# Point mutations in a minibinder against a SigE family sigma factor

The binder covered a largely helical surface of its target, a SigE family RNA polymerase sigma factor, where aliphatic and aromatic side chains lay among charged ones. The starting design had 64 residues in two helices. Structures were modelled, and each mutation's effect was deduced from prediction rather than experiment.

Target sequence: MPHETSAALPEHPDFAAYAGAAWARLVRTAVLLTGDFHEAEDLVQTTLAKVYARWGRIPPDDVDFYVRRSLVNNNISRTRRRRVTHLLMPFLPERVHQSEQGHAESVESRAAITEALGSLSVRQRTVLVLRYWEDLPEPAIAEVLNCSLGTVKTHARRGLEALRSHPAFTAPERPHPIPGARP

Starting binder sequence: PTFAETKRMRQAFWDGLQRRLDRGQARDRREGTDHSFVRVVFLQHLVMVMDDVLAEMDRQEAAA

The two are predicted to dock like this:
């Protein structure tokens, strides 16, 4: 009876070590995908729970790719479910913002960036995050999204155009609200 | 996540941030492109979201 000799619950310790090491990285990506820390936290937790359920079947060399694909797919599915659930949660509390004169520019910058990223489709936003934050090559993005390379290129192009043309970032008479942006 | 986990995530975020920007710039130089705009937009968005969360947690901790 291998209960004691199979104290090789290394899949549990191995998973805990992976999840702990990857948490910050996954949350950062999830914030960029979702635009909200609490949604990002839920997305990462859901993703890691699904990875845990399959941990022993995932080759170690493939874990990062599997986790990334799972995170992305869960986000896309979450966006669709959120539309239905949103009808049932009209009174969700929101954070209180101070709109005092000393904070007006900072508040407008946050609203502008959040609004610009929120104007992207879920697939456009995902492609931009994978391409320019995760630095994946476009063929790898196509594998993650299970779509053609041409579709990835189209999402990237349209996503960048939408960002650059957003009123918050058009430059001719109004500077970009991004502090530290290179001219 | 607990307050301690959030603070550790913030530290890990800041420690690696410059290296990520350097990697993105190096890739742009290799490809002959300039995608610094979108990289900075993502960076600033991430910083703003995390700073708000940590500041709110600190306010709630002080009020308790």
């Amino acid at each position: 009876m291998p209960h004691e000799t199979s104290a090789a619950l290394p899949e549990h310790p191995d998973f805990a070590a992976y999840a702990g090491a990857a948490w910050a990285r996954l949350v950062r990506t999830a914030v960029l995908l979702t635009g909200d820390f609490h949604e990002a936290e839920d997305l990462v937790q859901t993703t890691l729970a699904k990875v845990y359920a399959r941990w022993g079947r995932i080759p170690p060399d493939d874990v990062d790719f599997y986790v990334r694909r799972s995170l992305v797919n869960n986000n896309i599915s979450r966006t669709r479910r959120r539309r239905v659930t949103h009808l049932l949660m009209p009174f969700l509390p929101e954070r209180v913002h101070q709109s005092e004169q000393g904070h007006a520019e900072s508040v407008e910058s946050r609203a502008a960036i959040t609004e610009a990223l929120g104007s992207l489709s879920v697939r456009q936003r995902t492609v931009l995050v994978l391409r320019y934050w995760e630095d994946l090559p476009e063929p790898a993005i196509a594998e993650v999204l299970n779509c053609s390379l041409g579709t990835v290129k189209t999402h990237a192009r349209r996503g960048l155009e939408a960002l650059r043309s957003h009123p918050a970032f058009t430059a001719p008479e109004r500077p970009h609200p991004i502090p530290g942006a290179r001219p | 996540p607990t307050f301690a986990e959030t603070k550790r995530m913030r530290q890990a975020f800041w420690d690696g941030l410059q290296r990520r920007l350097d990697r993105g710039q190096a890739r742009d130089r290799r490809e002959g492109t300039d995608h610094s705009f979108v990289r900075v937009v993502f960076l600033q968005h991430l910083v703003m979201v995390m700073d708000d969360v940590l500041a709110e947690m600190d306010r709630q901790e002080a009020a308790a």

The binder's second helix ran from target L160 and F169, past L117 and W133, to V31 and F37. Its first helix reached target W23, R28, W133 and D135. Each variant was made from the template, meaning the best design up to that point, and compared with it.

## Q44I

Binder Q44, on the second helix, rested against target I113 and I178. Changing it to isoleucine was predicted to leave the stability of the complex about the same. The new side chain kept only the I113 contact, so extra hydrophobicity seemed to offer little here. The template was unchanged.

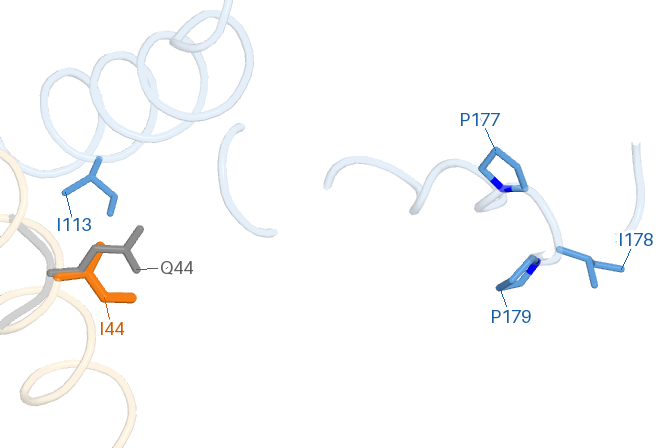
Q44I, with the old side chain in gray, the new one in orange, and target I113, P177, I178 and P179 in blue. Dashes in these pictures mark polar contacts in a single prediction; the text counts only contacts that most of the models share.

## V49L

Further along that helix, binder V49 touched target V31 and F37. Leucine in its place was predicted to destabilize the complex and was not kept. It still met V31 but traded target F37 for G35, suggesting that the longer side chain fitted less well beside the aromatic ring.

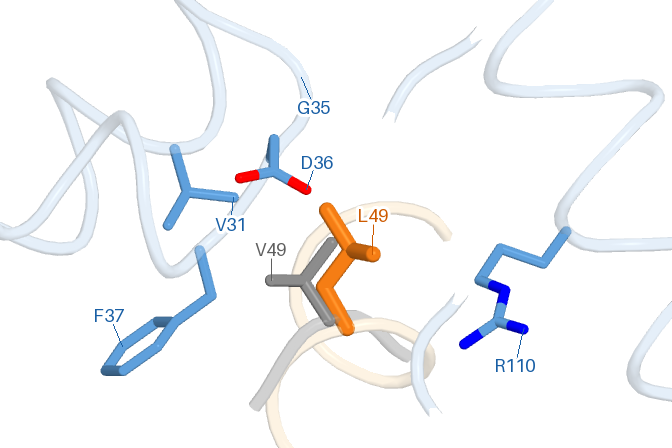
V49L beside target V31, G35 and F37.

## H35V

Valine replaced binder H35, which lay against target Y132 near the start of the second helix. The mutation was predicted to destabilize the complex, and histidine stayed. The variant could not be placed reliably on the target, so its contacts were uncertain. Loss of ring packing against the tyrosine was one possible cause.

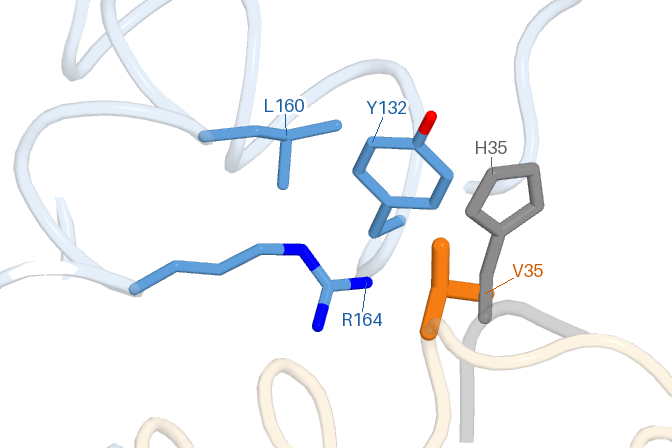
H35V with target Y132, L160 and R164.

## M48W

Binder M48, which leaned on target R110 from the second helix, became tryptophan. A less stable complex was predicted, and the variant was dropped. W48 contacted target R110 and I113 and made a backbone hydrogen bond with R110. Hydrogen bonds also appeared elsewhere, but binder R27 lost its salt bridge to target D135, and binder Q44 left target I113. Accommodating the bulky indole may have cost more than it returned.

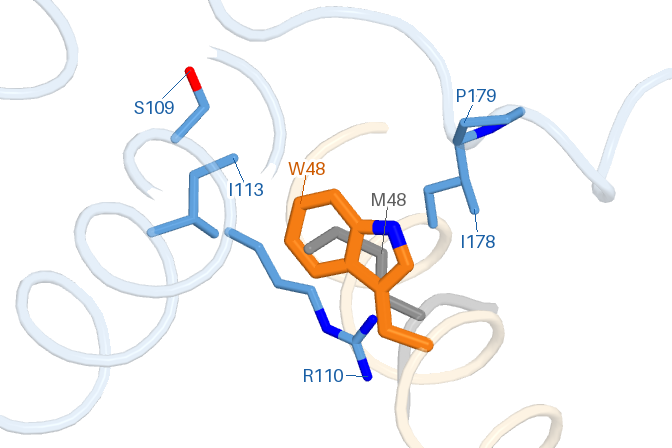
M48W near target S109, R110 and I113.

## H45F

Midway along the second helix, binder H45 sat among target L32, I113 and L117. Phenylalanine here was predicted to stabilize the complex, and this variant became the template. The binder shifted, with F45 contacting target V31, G35, I113, T114 and L117, while binder M48 gained target I113. A nonpolar ring probably suited this mostly hydrophobic patch better than imidazole, whose nitrogens are costly to bury without hydrogen bond partners.

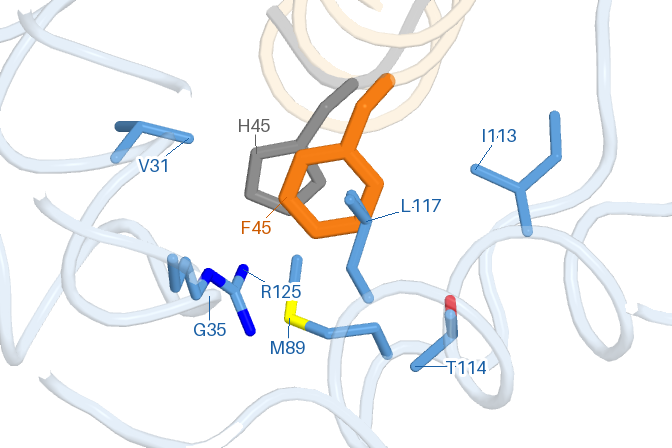
H45F, with the old binder laid onto the new pose, among target V31, G35, I113, T114 and L117.

## R23S

On the first helix, binder R23 only grazed target D135. Shortening it to serine made no appreciable difference to predicted stability, so the template kept arginine. Serine was similarly marginal to D135, and binder M48 lost its contact with target I113. The arginine's charge apparently contributed little.

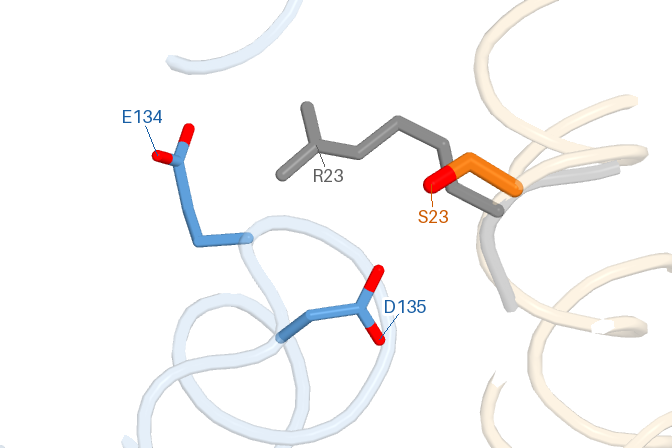
R23S with target E134 and D135.

## F13M

Methionine replaced binder F13, a first-helix residue that made only glancing contact with target R28 in the template. This was predicted to stabilize the complex greatly, and it was carried forward alongside H45F.

M13 settled against target A24 as the binder moved, and binder R10 gained packing on target F37 and a salt bridge to E41. In exchange, binder L17 and R20 gave up contacts with target W133, and R20 approached the like-charged target R28. The flexible methionine may have let the first helix seat itself in a way that the rigid ring had hindered.

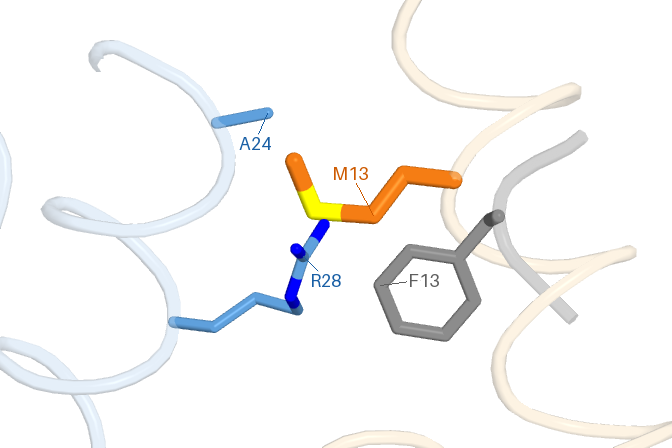
F13M beside target A24 and R28.

## R20T

Binder R20, now holding its positive charge near target R28, was changed to threonine. The prediction was a strongly destabilized complex, and the mutation was discarded. T20 and binder L17 both packed against target W133, but binder T33 lost its backbone hydrogen bond with target R164, and binder D34 lost target Y132 and L160. These losses around the start of the second helix may have outweighed any relief of charge repulsion.

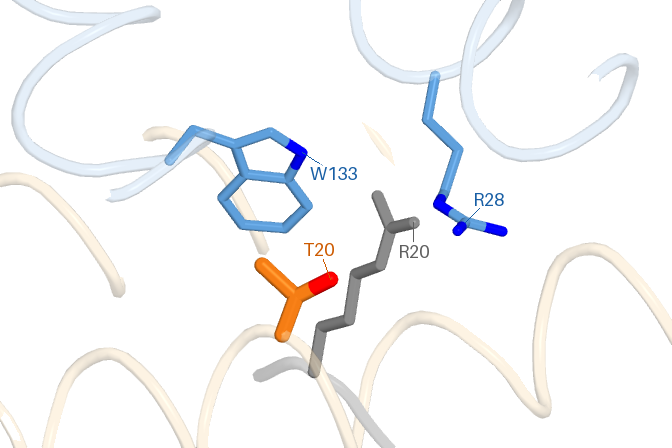
R20T near target R28 and W133, with the old binder laid onto the new pose.

## F37E

The binder's own F37, early in the second helix, nestled among target L160, L163, R164 and F169. Glutamate there was predicted to destabilize the complex severely and was not adopted. E37 formed a salt bridge with R164 and still touched F169, but lost the leucines. The pose changed, and binder R10 and M13 lost their partners. An ion pair seemed a poor substitute for an aromatic ring in this hydrophobic cluster.

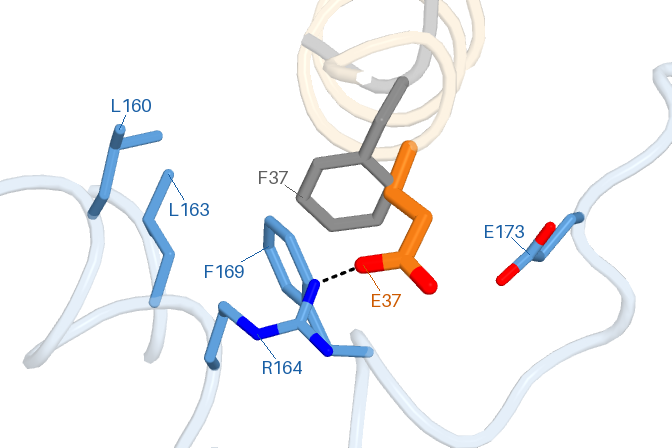
Binder F37E among target L160, L163, R164 and F169.

## V41Y

One helical turn later, binder V41 contacted target L117 and F169. With tyrosine in its place, the complex was predicted to be far less stable, so valine remained. Y41 added target I113 and A116 to those contacts, but the binder shifted, separating its R10 from target F37 and E41 and its M13 from target A24. The ring was probably too large to fit without displacing the binder.

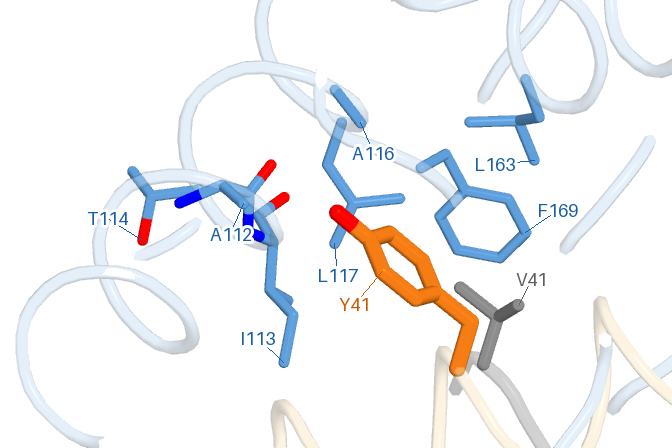
V41Y with target I113, A116, L117 and F169.

## A26E

Binder A26, on the first helix, had no consistent contact with the target. Mutation to glutamate was predicted to be roughly neutral, and the template stood. E26 found no steady partner either, as would be expected of a position facing solvent. The backbone hydrogen bond between binder T33 and target R164 disappeared without evident cost.

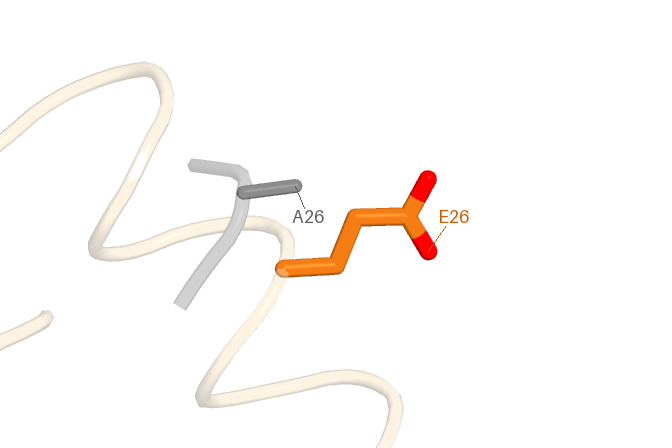
A26E, with no target residue close enough to be drawn.

## F42W

Tryptophan replaced binder F42, which projected from the second helix into target L32, L117, L128, V129 and W133. Predicted stability was essentially unchanged, and phenylalanine was retained. W42 preserved those contacts and added a hydrogen bond to the L128 backbone, while binder V41 lost target L117 and binder F45 lost target T114. The pocket appeared to accept a larger ring, with gains and losses roughly cancelling.

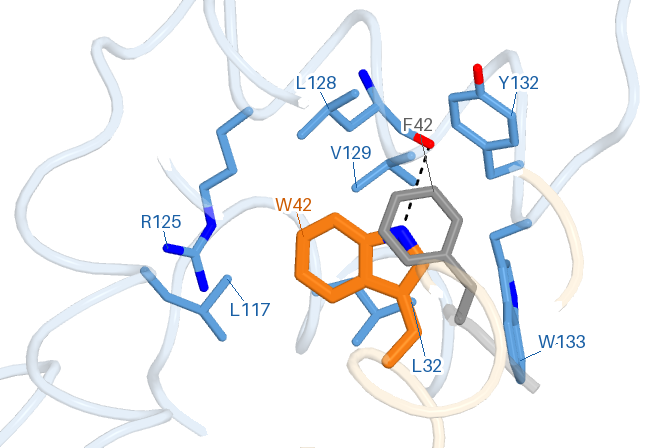
F42W surrounded by target L32, L117, L128, V129 and W133.

## F42L

The same binder phenylalanine, in the same hydrophobic pocket, was next changed to leucine. This was predicted to destabilize the complex markedly, and the variant was set aside. L42 reached target L32, V129 and W133 but no longer L117 or L128. Taken with the tolerance for tryptophan, this suggested that the pocket needed a large aromatic side chain to fill it.

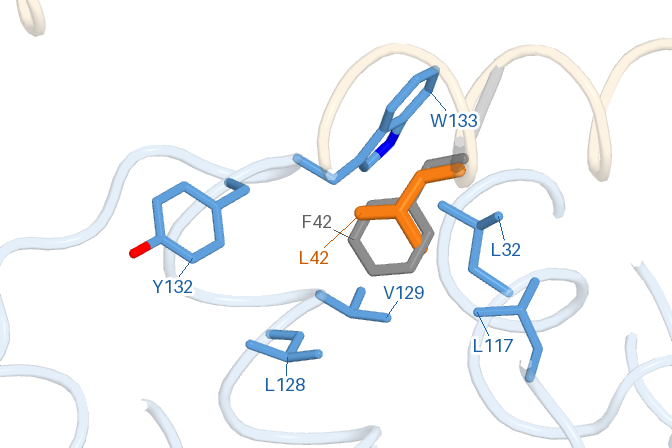
F42L with target L32, L117, L128, V129 and W133.

## V49I

Binder V49, still against target V31 and F37, was enlarged to isoleucine. A large destabilization of the complex was predicted, leaving the template as it was. I49 had the same partners as valine. The backbone hydrogen bond from binder T33 to target R164 was lost, but A26E had lost it without penalty, so the contacts did not explain the result. Since leucine had also fared worse, space here may have been limited.

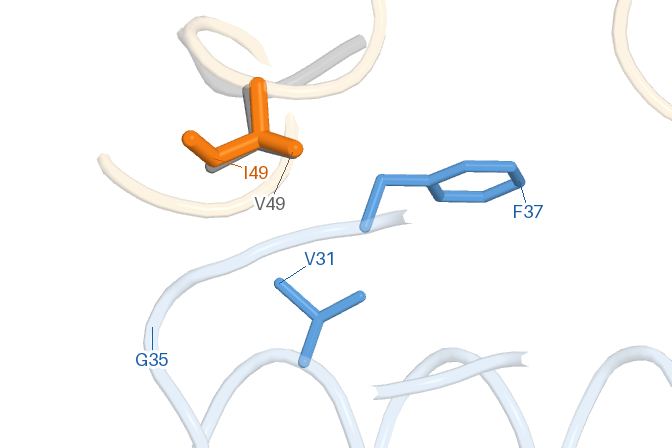
V49I beside target V31, G35 and F37.

## R10N

Asparagine replaced binder R10, which reached from the first helix to lie on target F37 and pair with E41. The change was predicted to destabilize the complex greatly and was not carried forward. N10 made no lasting contact, the binder moved, and its M13 and L17 came away from target A24 and R28, respectively. Arginine's length and charge probably helped hold this part of the helix in place.

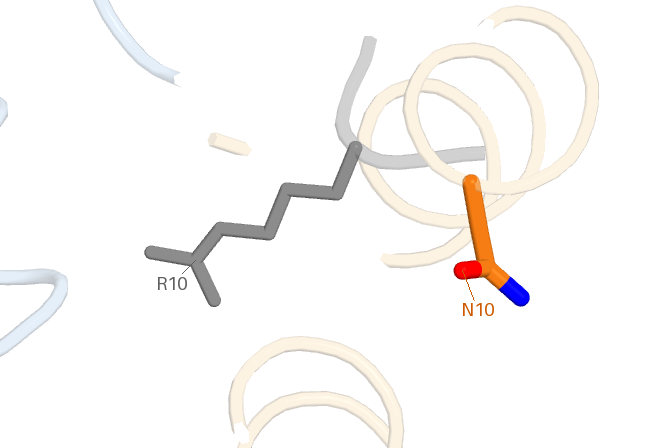
R10N, with the old binder laid onto the new pose and no target residue near enough to be drawn.

## L46F

Binder L46, on the second helix, fitted among target R28, V31, L32 and W133. Substituting phenylalanine gave a much less stable complex in the prediction, so leucine stayed. F46 kept R28 and V31 but lost L32 and W133. In the altered pose, binder R10 lost its salt bridge to target E41, and binder F45 lost target V31. The flat ring likely could not enter the space that the branched leucine had occupied.

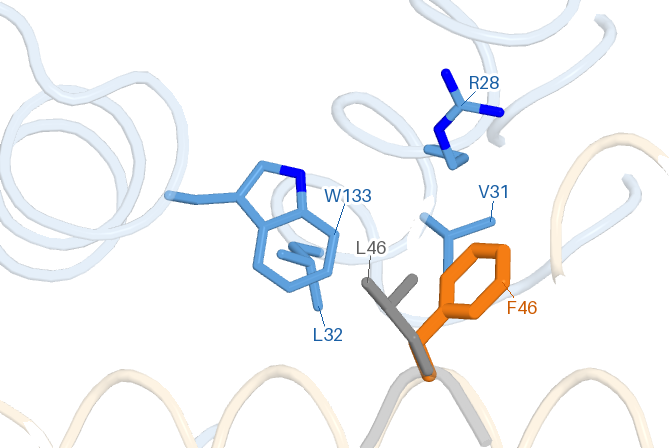
L46F among target R28, V31, L32 and W133.

## Q44D

Binder Q44, which in this template just brushed target I113 and F169, became aspartate. The mutation was predicted to destabilize the complex sharply and was rejected. D44 had no steady partner, and the binder shifted. Its first helix gained contacts, but its T33 lost the hydrogen bond with target R164 and its D34 left target Y132 and L160. Isoleucine had been tolerated in the starting design, so the cause may have been aspartate's charge near a hydrophobic surface, or its low helix propensity.

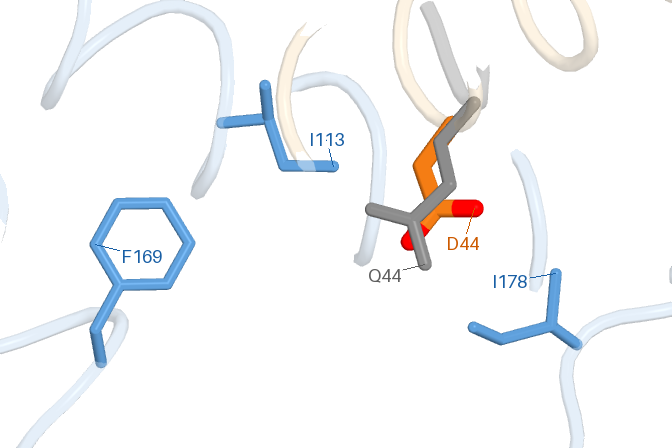
Q44D near target I113, F169 and I178.

## F13M and H45F together

The best design overall carried F13M and H45F, and was predicted to form a far more stable complex than the starting design. Its interface was modelled with confidence.

Final binder sequence: PTFAETKRMRQAMWDGLQRRLDRGQARDRREGTDHSFVRVVFLQFLVMVMDDVLAEMDRQEAAA

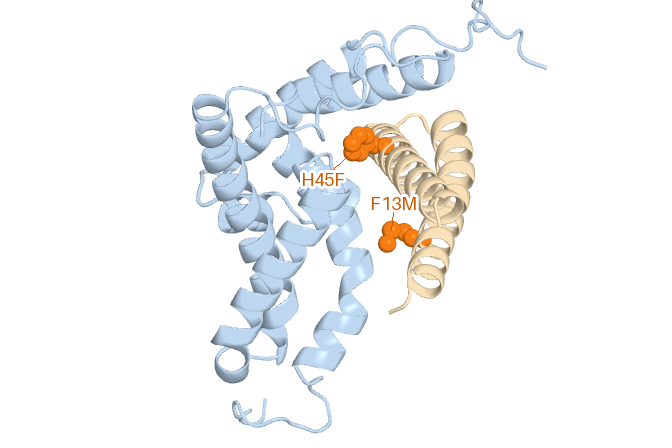
The whole final complex, with the target in pale blue, the binder in pale orange, and the side chains from F13M and H45F as orange spheres.

## What the predictions favored

The predictions favored a second helix with a closely fitted hydrophobic face. Aromatic rings suited binder position 37 against target L160, L163 and F169, position 42 against target L117, L128 and W133, and position 45 against target V31 and I113. Phenylalanine served at all three, and tryptophan was tolerated at 42. Around them, binder V41, L46 and V49 did better than every larger replacement tried.

On the first helix, the predictions favored flexible methionine at 13, beside target A24, and arginine at 10, reaching target F37 and E41. They also preferred binder R20 to threonine, despite the nearby like charge, while positions 23 and 26 tolerated the mutations tried.

The changes to avoid on the second helix, by these predictions, were negative charge at 37 or 44, a smaller aliphatic residue for the ring at 35 or 42, and added bulk at 41, 46, 48 or 49. New local contacts were a poor guide on their own, since they often came with losses elsewhere on the interface.